# Designing a nanobody against a CIA30 domain protein

The target is an NADH:ubiquinone oxidoreductase intermediate-associated protein 30 (CIA30) domain-containing protein from Gammaproteobacteria.

Target sequence: MFLLKHLLVFCIIASISTPPLIADDQLISAASLDGLQFRGQTGERGKGDHHEDTISFENGQFRSLDYEEWGFGPAPYSAKKSGNLYHFSATLQSPNRGRLIWQGTIREEEAEASFQWLHERWYWTIDRHYWFKGHRLNKP

Starting nanobody, numbered sequentially rather than by an antibody scheme: EVQLVESGGGLVQAGGSLRLSCAASGSDFEIFKMGWYRQAPGKQRVVVASIFYSGRTYYSNSVKGRFTISRDNAKNTVYLQMNSLKPEDTAVYYCWLFTFPLTSYWGQGTQVTVSS

Co-folded model of the target and the binder:
């Protein structure tokens, strides 16, 4: 027990060294990600789970193939380029299950994203946080 | 209290067959997707096959044409028929279930060993 706590504290201290988080927002330009697909893994933060998913950008829309099966259909996305980094966002909506609020980055062949499942109901609200990490697929 | 009960693993000669089963039990879930992942020694757990509630399937390239996934929705059970087994298929096979509310569950794993 103490050994695990000391190891966790050591890892946390080693990760405190952070570079400046000031983005190059002043140089951001609108961009298109249409035609890109990424296959990778997704899961709920803090749960240690993961499974495969594919995300795609086509005709101005973003989709997650796995979450589409849950009724979160494709939606318009916004993308901006800053140097070699693309930032994107989209909100996928479901008639019965609320929305997935996506924010992510693409660098070269890698995509990383966070998304929030938000479902406001009269008696309580679902508010859960997920991740995605994947590699660009080659077009067939 | 979701529980996944795996069966069907074991030792088999190359070229042989095995059939894995995994039954899901517990209350209050809408099962949308089930599947199998595997983990070879010293490697990361990777997808083998998955199947949606609708019956739509996915197979990794390494098993396509040799493995067949199926499900019995009335029993909340997924099956993996593994034919033409190769030593490279040796791994711990994990049952996986993805259900409402957007949550994954994992089995304890079953060992599959393919001898040359």
């Amino acid at each position: 027990m103490f050994l695990l706590k000391h190891l966790l504290v050591f890892c946390i201290i080693a990760s405190i060294s952070t570079p400046p988080l000031i983005a190059d927002d002043q140089l951001i330009s609108a961009a298109s990600l249409d035609g890109l697909q990424f296959r990778g893994q997704t899961g709920e933060r803090g749960k240690g789970d993961h499974h495969e998913d594919t995300i795609s950008f086509e005709n101005g829309q973003f989709r997650s193939l796995d979450y589409e099966e849950w009724g979160f259909g494709p939606a318009p996305y916004s993308a901006k380029k800053s140097g070699n980094l693309y930032h994107f966002s989209a909100t996928l909506q479901s008639p019965n299950r609320g929305r997935l609020i996506w924010q992510g980055t693409i660098r070269e062949e890698e995509a990383e994203a966070s998304f929030q499942w938000l479902h406001e109901r009269w008696y309580w609200t679902i508010d859960r946080h997920y991740w995605f990490k994947g590699h660009r697929l080659n077009k067939p | 209290e979701v529980q996944l009960v795996e069966s069907g693993g074991g030792l088999v000669q190359a070229g042989g067959s095995l059939r894995l089963s995994c039954a899901a039990s517990g209350s209050d879930f809408e099962i949308f997707k089930m599947g199998w992942y595997r983990q070879a020694p010293g490697k990361q757990r990777v997808v083998v096959a998955s199947i949606f509630y609708s019956g739509r399937t996915y197979y990794s390239n390494s098993v396509k044409g040799r493995f067949t996934i199926s499900r019995d929705n009335a029993k909340n059970t997924v099956y993996l028929q593994m034919n033409s087994l190769k030593p490279e298929d040796t791994a711990v096979y994990y049952c996986w279930l993805f259900t409402f509310p957007l949550t994954s569950y994992w089995g304890q794993g079953t060992q599959v060993t393919v001898s040359s």

All structures and binding effects here are computed, not measured.

## F32M

Does F32M push the binder's predicted affinity up or down? Neither, it seems. In CDR1, F32 rests against the target's W70 and R97. Methionine keeps only W70, and the binder's E30 loses its salt bridge to R97. Those R97 contacts appear dispensable. The starting design remains the template, the best design so far and the base for the next mutant.

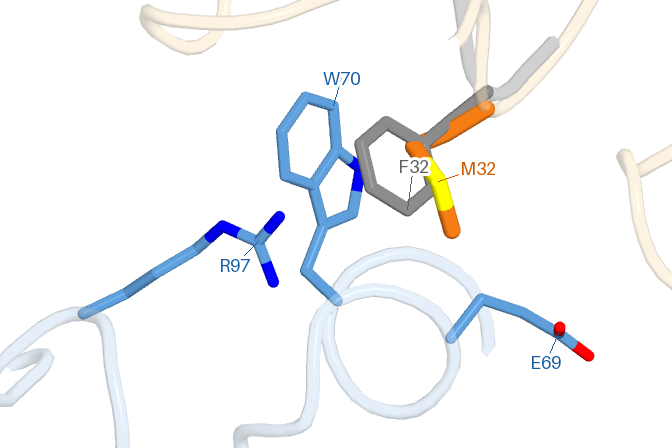
F32M near the target's E69, W70 and R97, with the old side chain gray, the new one orange and target residues blue. Each close-up shows one of several predicted models, with close polar atoms joined by dashes; a bond that most other predictions lack is treated as absent in the text.

## L102D

Is complex formation favored or disfavored by L102D? Disfavored, the prediction says. L102 in CDR3 nestles among the target's aromatic Y67, W70, W117 and Y130. With aspartate, the binder cannot be placed reliably. Burying a charge among these rings is probably costly, and leucine stays.

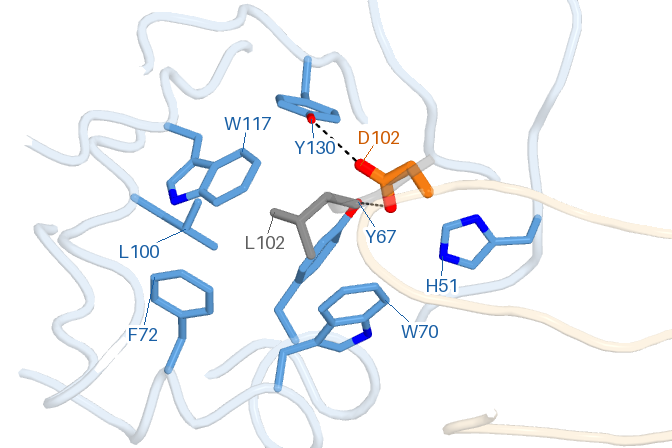
L102D with target residues including Y67, W70, W117 and Y130.

## T99I

Is it true that T99I would impair recognition of the target? No, predicted recognition holds steady. This CDR3 position only grazes the target's W70 with either side chain, so the extra hydrophobic surface has little to cover. The binder's S104 gains a hydrogen bond to target H51 without evident benefit. The template keeps threonine.

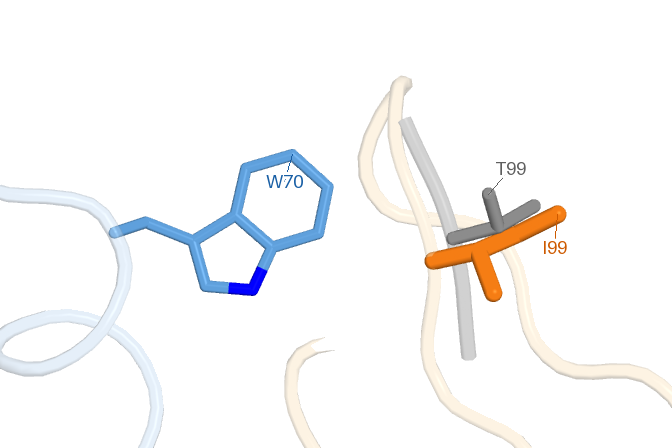
T99I beside the target's W70.

## F52K

Should we expect F52K to boost binding? No, expect a decline. The binder's F52, in CDR2, lies against the target's E69. Lysine might seem a natural partner for glutamate, but the mutant has no dependable docked position. Nonpolar contact may matter more here than an opposite charge. The change is dropped.

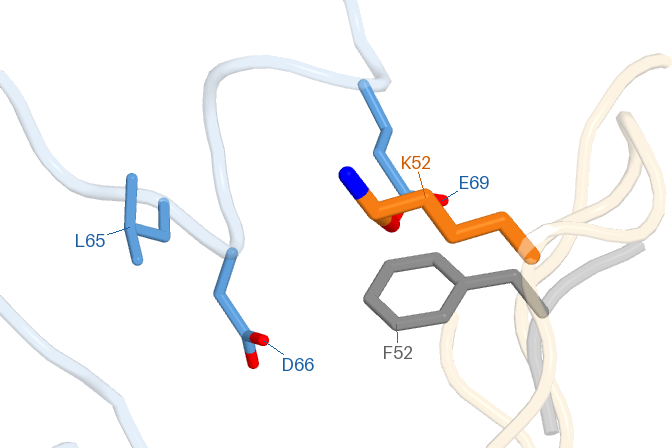
F52K near the target's L65, D66 and E69.

## F98K

Does F98K make this a better binder? No, it is predicted to make a worse one. F98 in CDR3 presses against the target's H51 and Y67, and with lysine the model cannot settle on a binding arrangement. A flexible, charged chain is presumably a poor substitute for a flat ring among other rings. F98 stays.

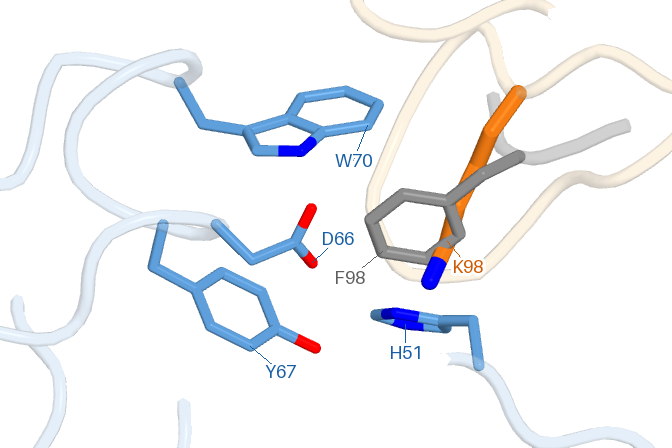
F98K with the target's H51, D66, Y67 and W70.

## L102F

Which way does L102F move the predicted affinity? Up. The binder also shifts on the target. Leucine touched the target's Y67, W70, W117 and Y130, whereas phenylalanine keeps Y130 and reaches T42, G43, H50 and H51.

Elsewhere, the binder's I31 gains contact and a backbone hydrogen bond with W70, and its F100 reaches F72. Lost are the binder's E30 salt bridge to R97, F32's contact with W70, and Y37's hydrogen bond to the target's E52 backbone. The larger ring seems to favor a better overall fit, and this mutant becomes the template.

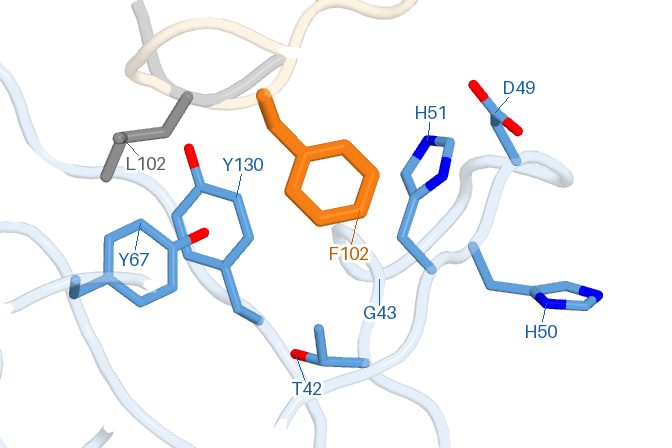
L102F with target residues including T42, G43, H50, H51, Y67 and Y130.

## F100D

Does F100D favor or disfavor the complex? It disfavors it, by prediction. The binder's F100, in CDR3, is surrounded by the target's Y67, W70, F72, R97 and W117. Aspartate still touches W70 and forms a salt bridge with R97, but gives up the other rings, while the binder's I31 lets go of W70. The charge pair and a few new contacts elsewhere apparently cannot replace a filled aromatic pocket. F100 is retained.

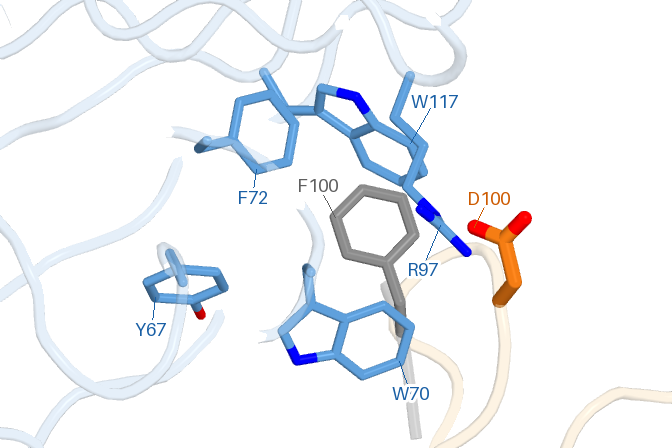
F100D among the target's Y67, W70, F72, R97 and W117.

## P101F

Would P101F impair recognition? Yes, and severely, according to the model. P101 in CDR3 touches the target's W117 and makes a backbone hydrogen bond to Y67. The phenylalanine mutant yields no trustworthy complex. Proline may hold the loop in a shape that presents its aromatic neighbors, or the larger ring may simply not fit. Proline stays.

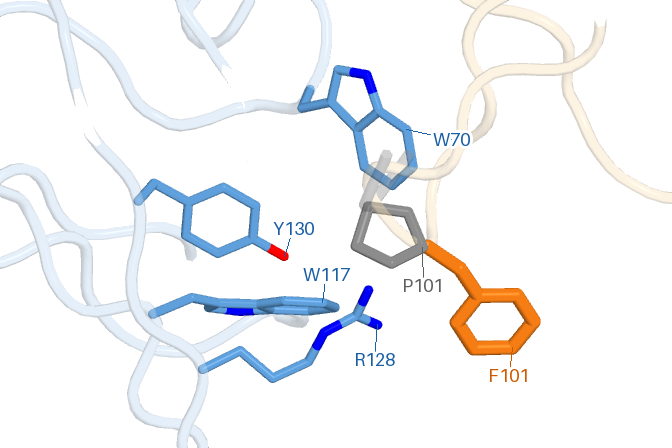
P101F near the target's W70, W117, R128 and Y130.

## F52L

Is F52L likely to boost binding? Yes, a boost is predicted. Leucine touches the target's D66 and E69, just as phenylalanine does in the template. The differences lie nearby: the binder's Y53 gains a backbone hydrogen bond to E69, and its R56 loses a salt bridge to the same residue. A smaller side chain that, unlike lysine, remains nonpolar may let CDR2 settle more closely. F52L joins L102F in the template.

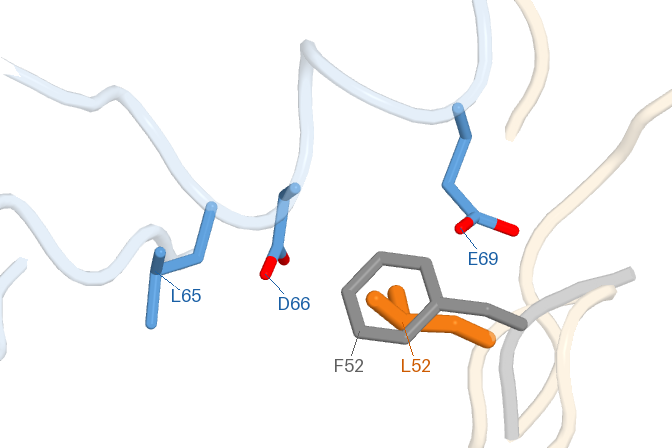
F52L beside the target's L65, D66 and E69.

## F98L

Is the binder any better with F98L? No, it is predicted to be far worse. The binder's F98 now spans the target's H51 and W70, but leucine reaches only H51. The binder's I31 also loses its hold on E69 and W70, and new contacts from F32 and F102 do not compensate. Together with the lysine result, this suggests that the position needs a ring as well as hydrophobicity. The template is unchanged.

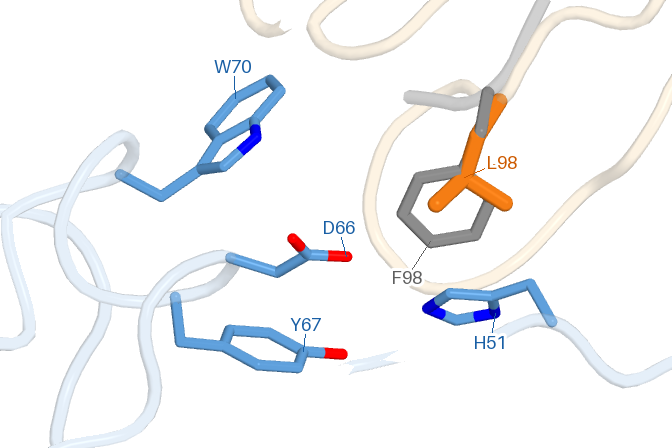
F98L with the target's H51, D66, Y67 and W70.

## S104L

Does S104L raise or lower the predicted affinity? It raises it. Serine at this CDR3 position has no lasting contact with the target, whereas leucine leans on its D49. The binder's K33 gains contact with target H51, and framework Y37 touches and hydrogen-bonds to target E52. In exchange, the binder's W96 leaves H51 and its F102 leaves T42 and H50. Leucine plausibly extends the interface at its edge, and it is carried forward.

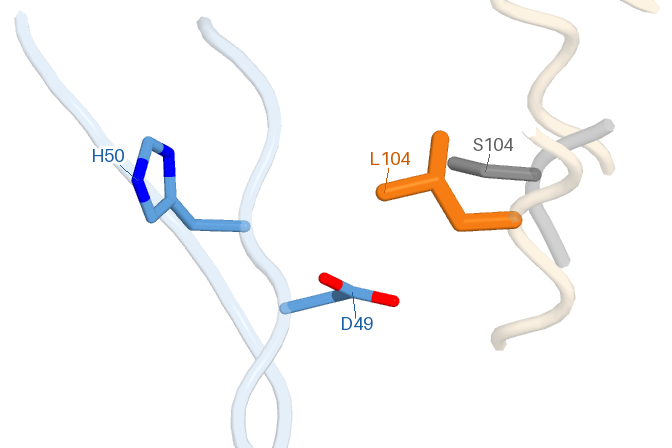
S104L near the target's D49 and H50.

## F32L

Is complex formation helped or hindered by F32L? Greatly hindered, the calculation suggests. The binder's F32 now only brushes the target's W70, while leucine engages D66, E69 and W70. The binder's E30 also regains its salt bridge to R97, among other gains, but neighboring I31 loses E69 and W70, including its backbone hydrogen bond.

Leucine may gain its contacts by rearranging CDR1 at I31's expense. Methionine was tolerated here, but before I31 had taken hold. F32 stays.

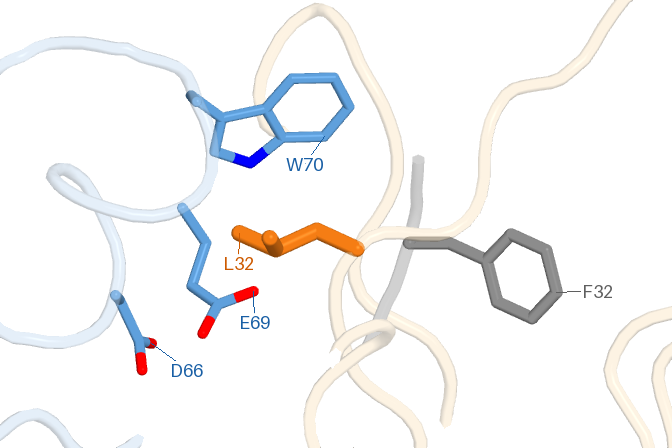
F32L beside the target's D66, E69 and W70.

## E30D

Is it fair to say that E30D impairs recognition? No, recognition is predicted to stay level. E30 in CDR1 has no persistent partner in this template, and the shorter aspartate forms a salt bridge with the target's R97. Exposed charge pairs often gain little over contact with water, which may explain the flat result. The change is not kept.

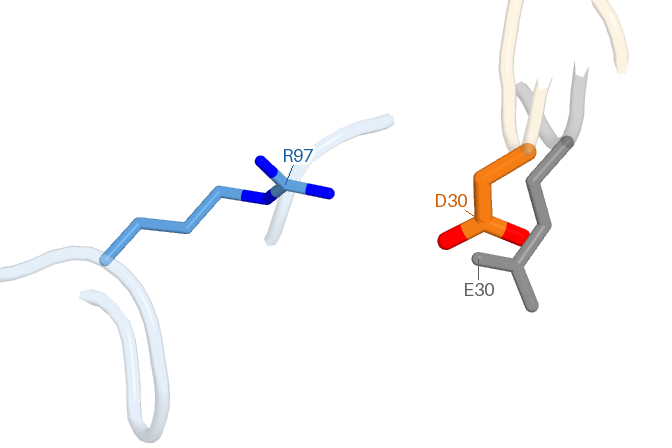
E30D near the target's R97.

## S54R

Should S54R be expected to strengthen binding? No, expect no real change. S54 in CDR2 already hydrogen-bonds to the target's E69 through both backbone and side chain. Arginine keeps the backbone bond, lies along E69, bonds to its backbone and adds a salt bridge. The cost of immobilizing a long side chain may cancel these gains. Serine remains.

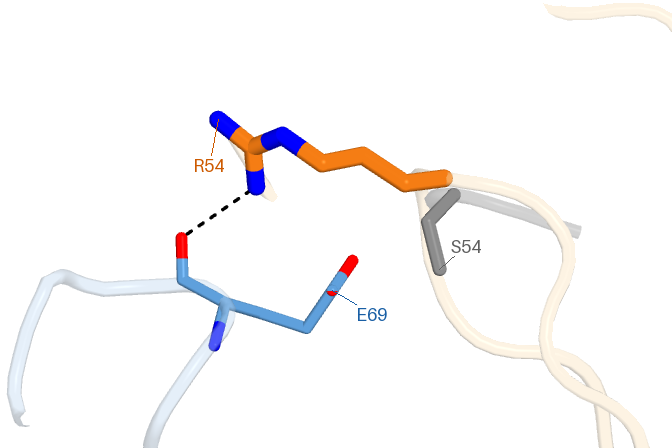
S54R beside the target's E69.

## Y53K

Does Y53K improve the binder? No, the model rates it much worse. Y53 in CDR2 makes a backbone hydrogen bond to the target's E69, whereas lysine hardly reaches that residue. The binder's I31 again loses E69 and W70, despite gains at E30, F32 and K33. Tyrosine may support the local loop structure, though the contacts do not show how. Y53 is kept.

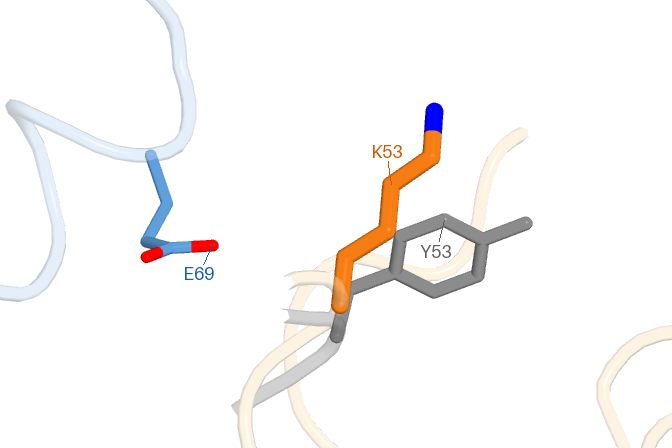
Y53K near the target's E69.

## L104E

Does L104E send predicted affinity up or down? Sharply down. The binder's L104 rests on the target's D49, and with glutamate no convincing complex emerges. Replacing a nonpolar contact with a negative charge beside aspartate probably introduces repulsion. Leucine stays.

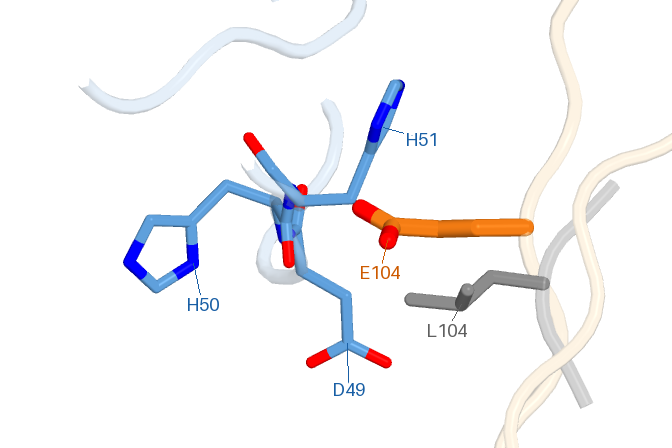
L104E with the target's D49, H50 and H51.

## What this target wants from a binder

The best design combines F52L, L102F and S104L. It is predicted to bind far better than the starting nanobody, with a confidently modeled interface.

Final sequence: EVQLVESGGGLVQAGGSLRLSCAASGSDFEIFKMGWYRQAPGKQRVVVASILYSGRTYYSNSVKGRFTISRDNAKNTVYLQMNSLKPEDTAVYYCWLFTFPFTLYWGQGTQVTVSS

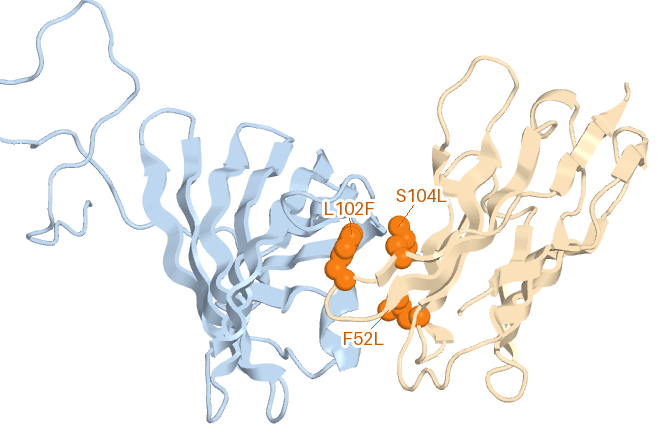
The final complex, with the target pale blue, the binder pale orange and the side chains that differ from the start shown as orange spheres.

The predictions favor a hydrophobic, largely aromatic CDR3. The binder's F98 spans the target's H51 and W70, and F100 fills the site formed by Y67, W70, F72, R97 and W117. Proline suits binder position 101, against the target's W117 and R128. Phenylalanine does best at 102, reaching the target's G43, E44, K47, D49, H51 and Y130, and leucine at 104 covers D49.

Around the target's E69 and W70, the models favor leucine at binder position 52, tyrosine at 53, and intact backbone hydrogen bonds from I31, Y53 and S54. Keeping F32 appears to protect I31's contacts, whose loss accompanies several of the steepest predicted declines. The binder's K33 pairs with target D66 and its Y37 hydrogen-bonds to H50 and E52, though neither position is varied here.

The predictions argue against the charged replacements tried at binder positions 52, 53, 98, 100, 102 and 104, and against leucine at 32 or 98 and phenylalanine at 101. New salt bridges from positions 30 and 54 bring no predicted gain. Even beside this target's acidic residues, the models reward well-fitted nonpolar side chains more than added charge.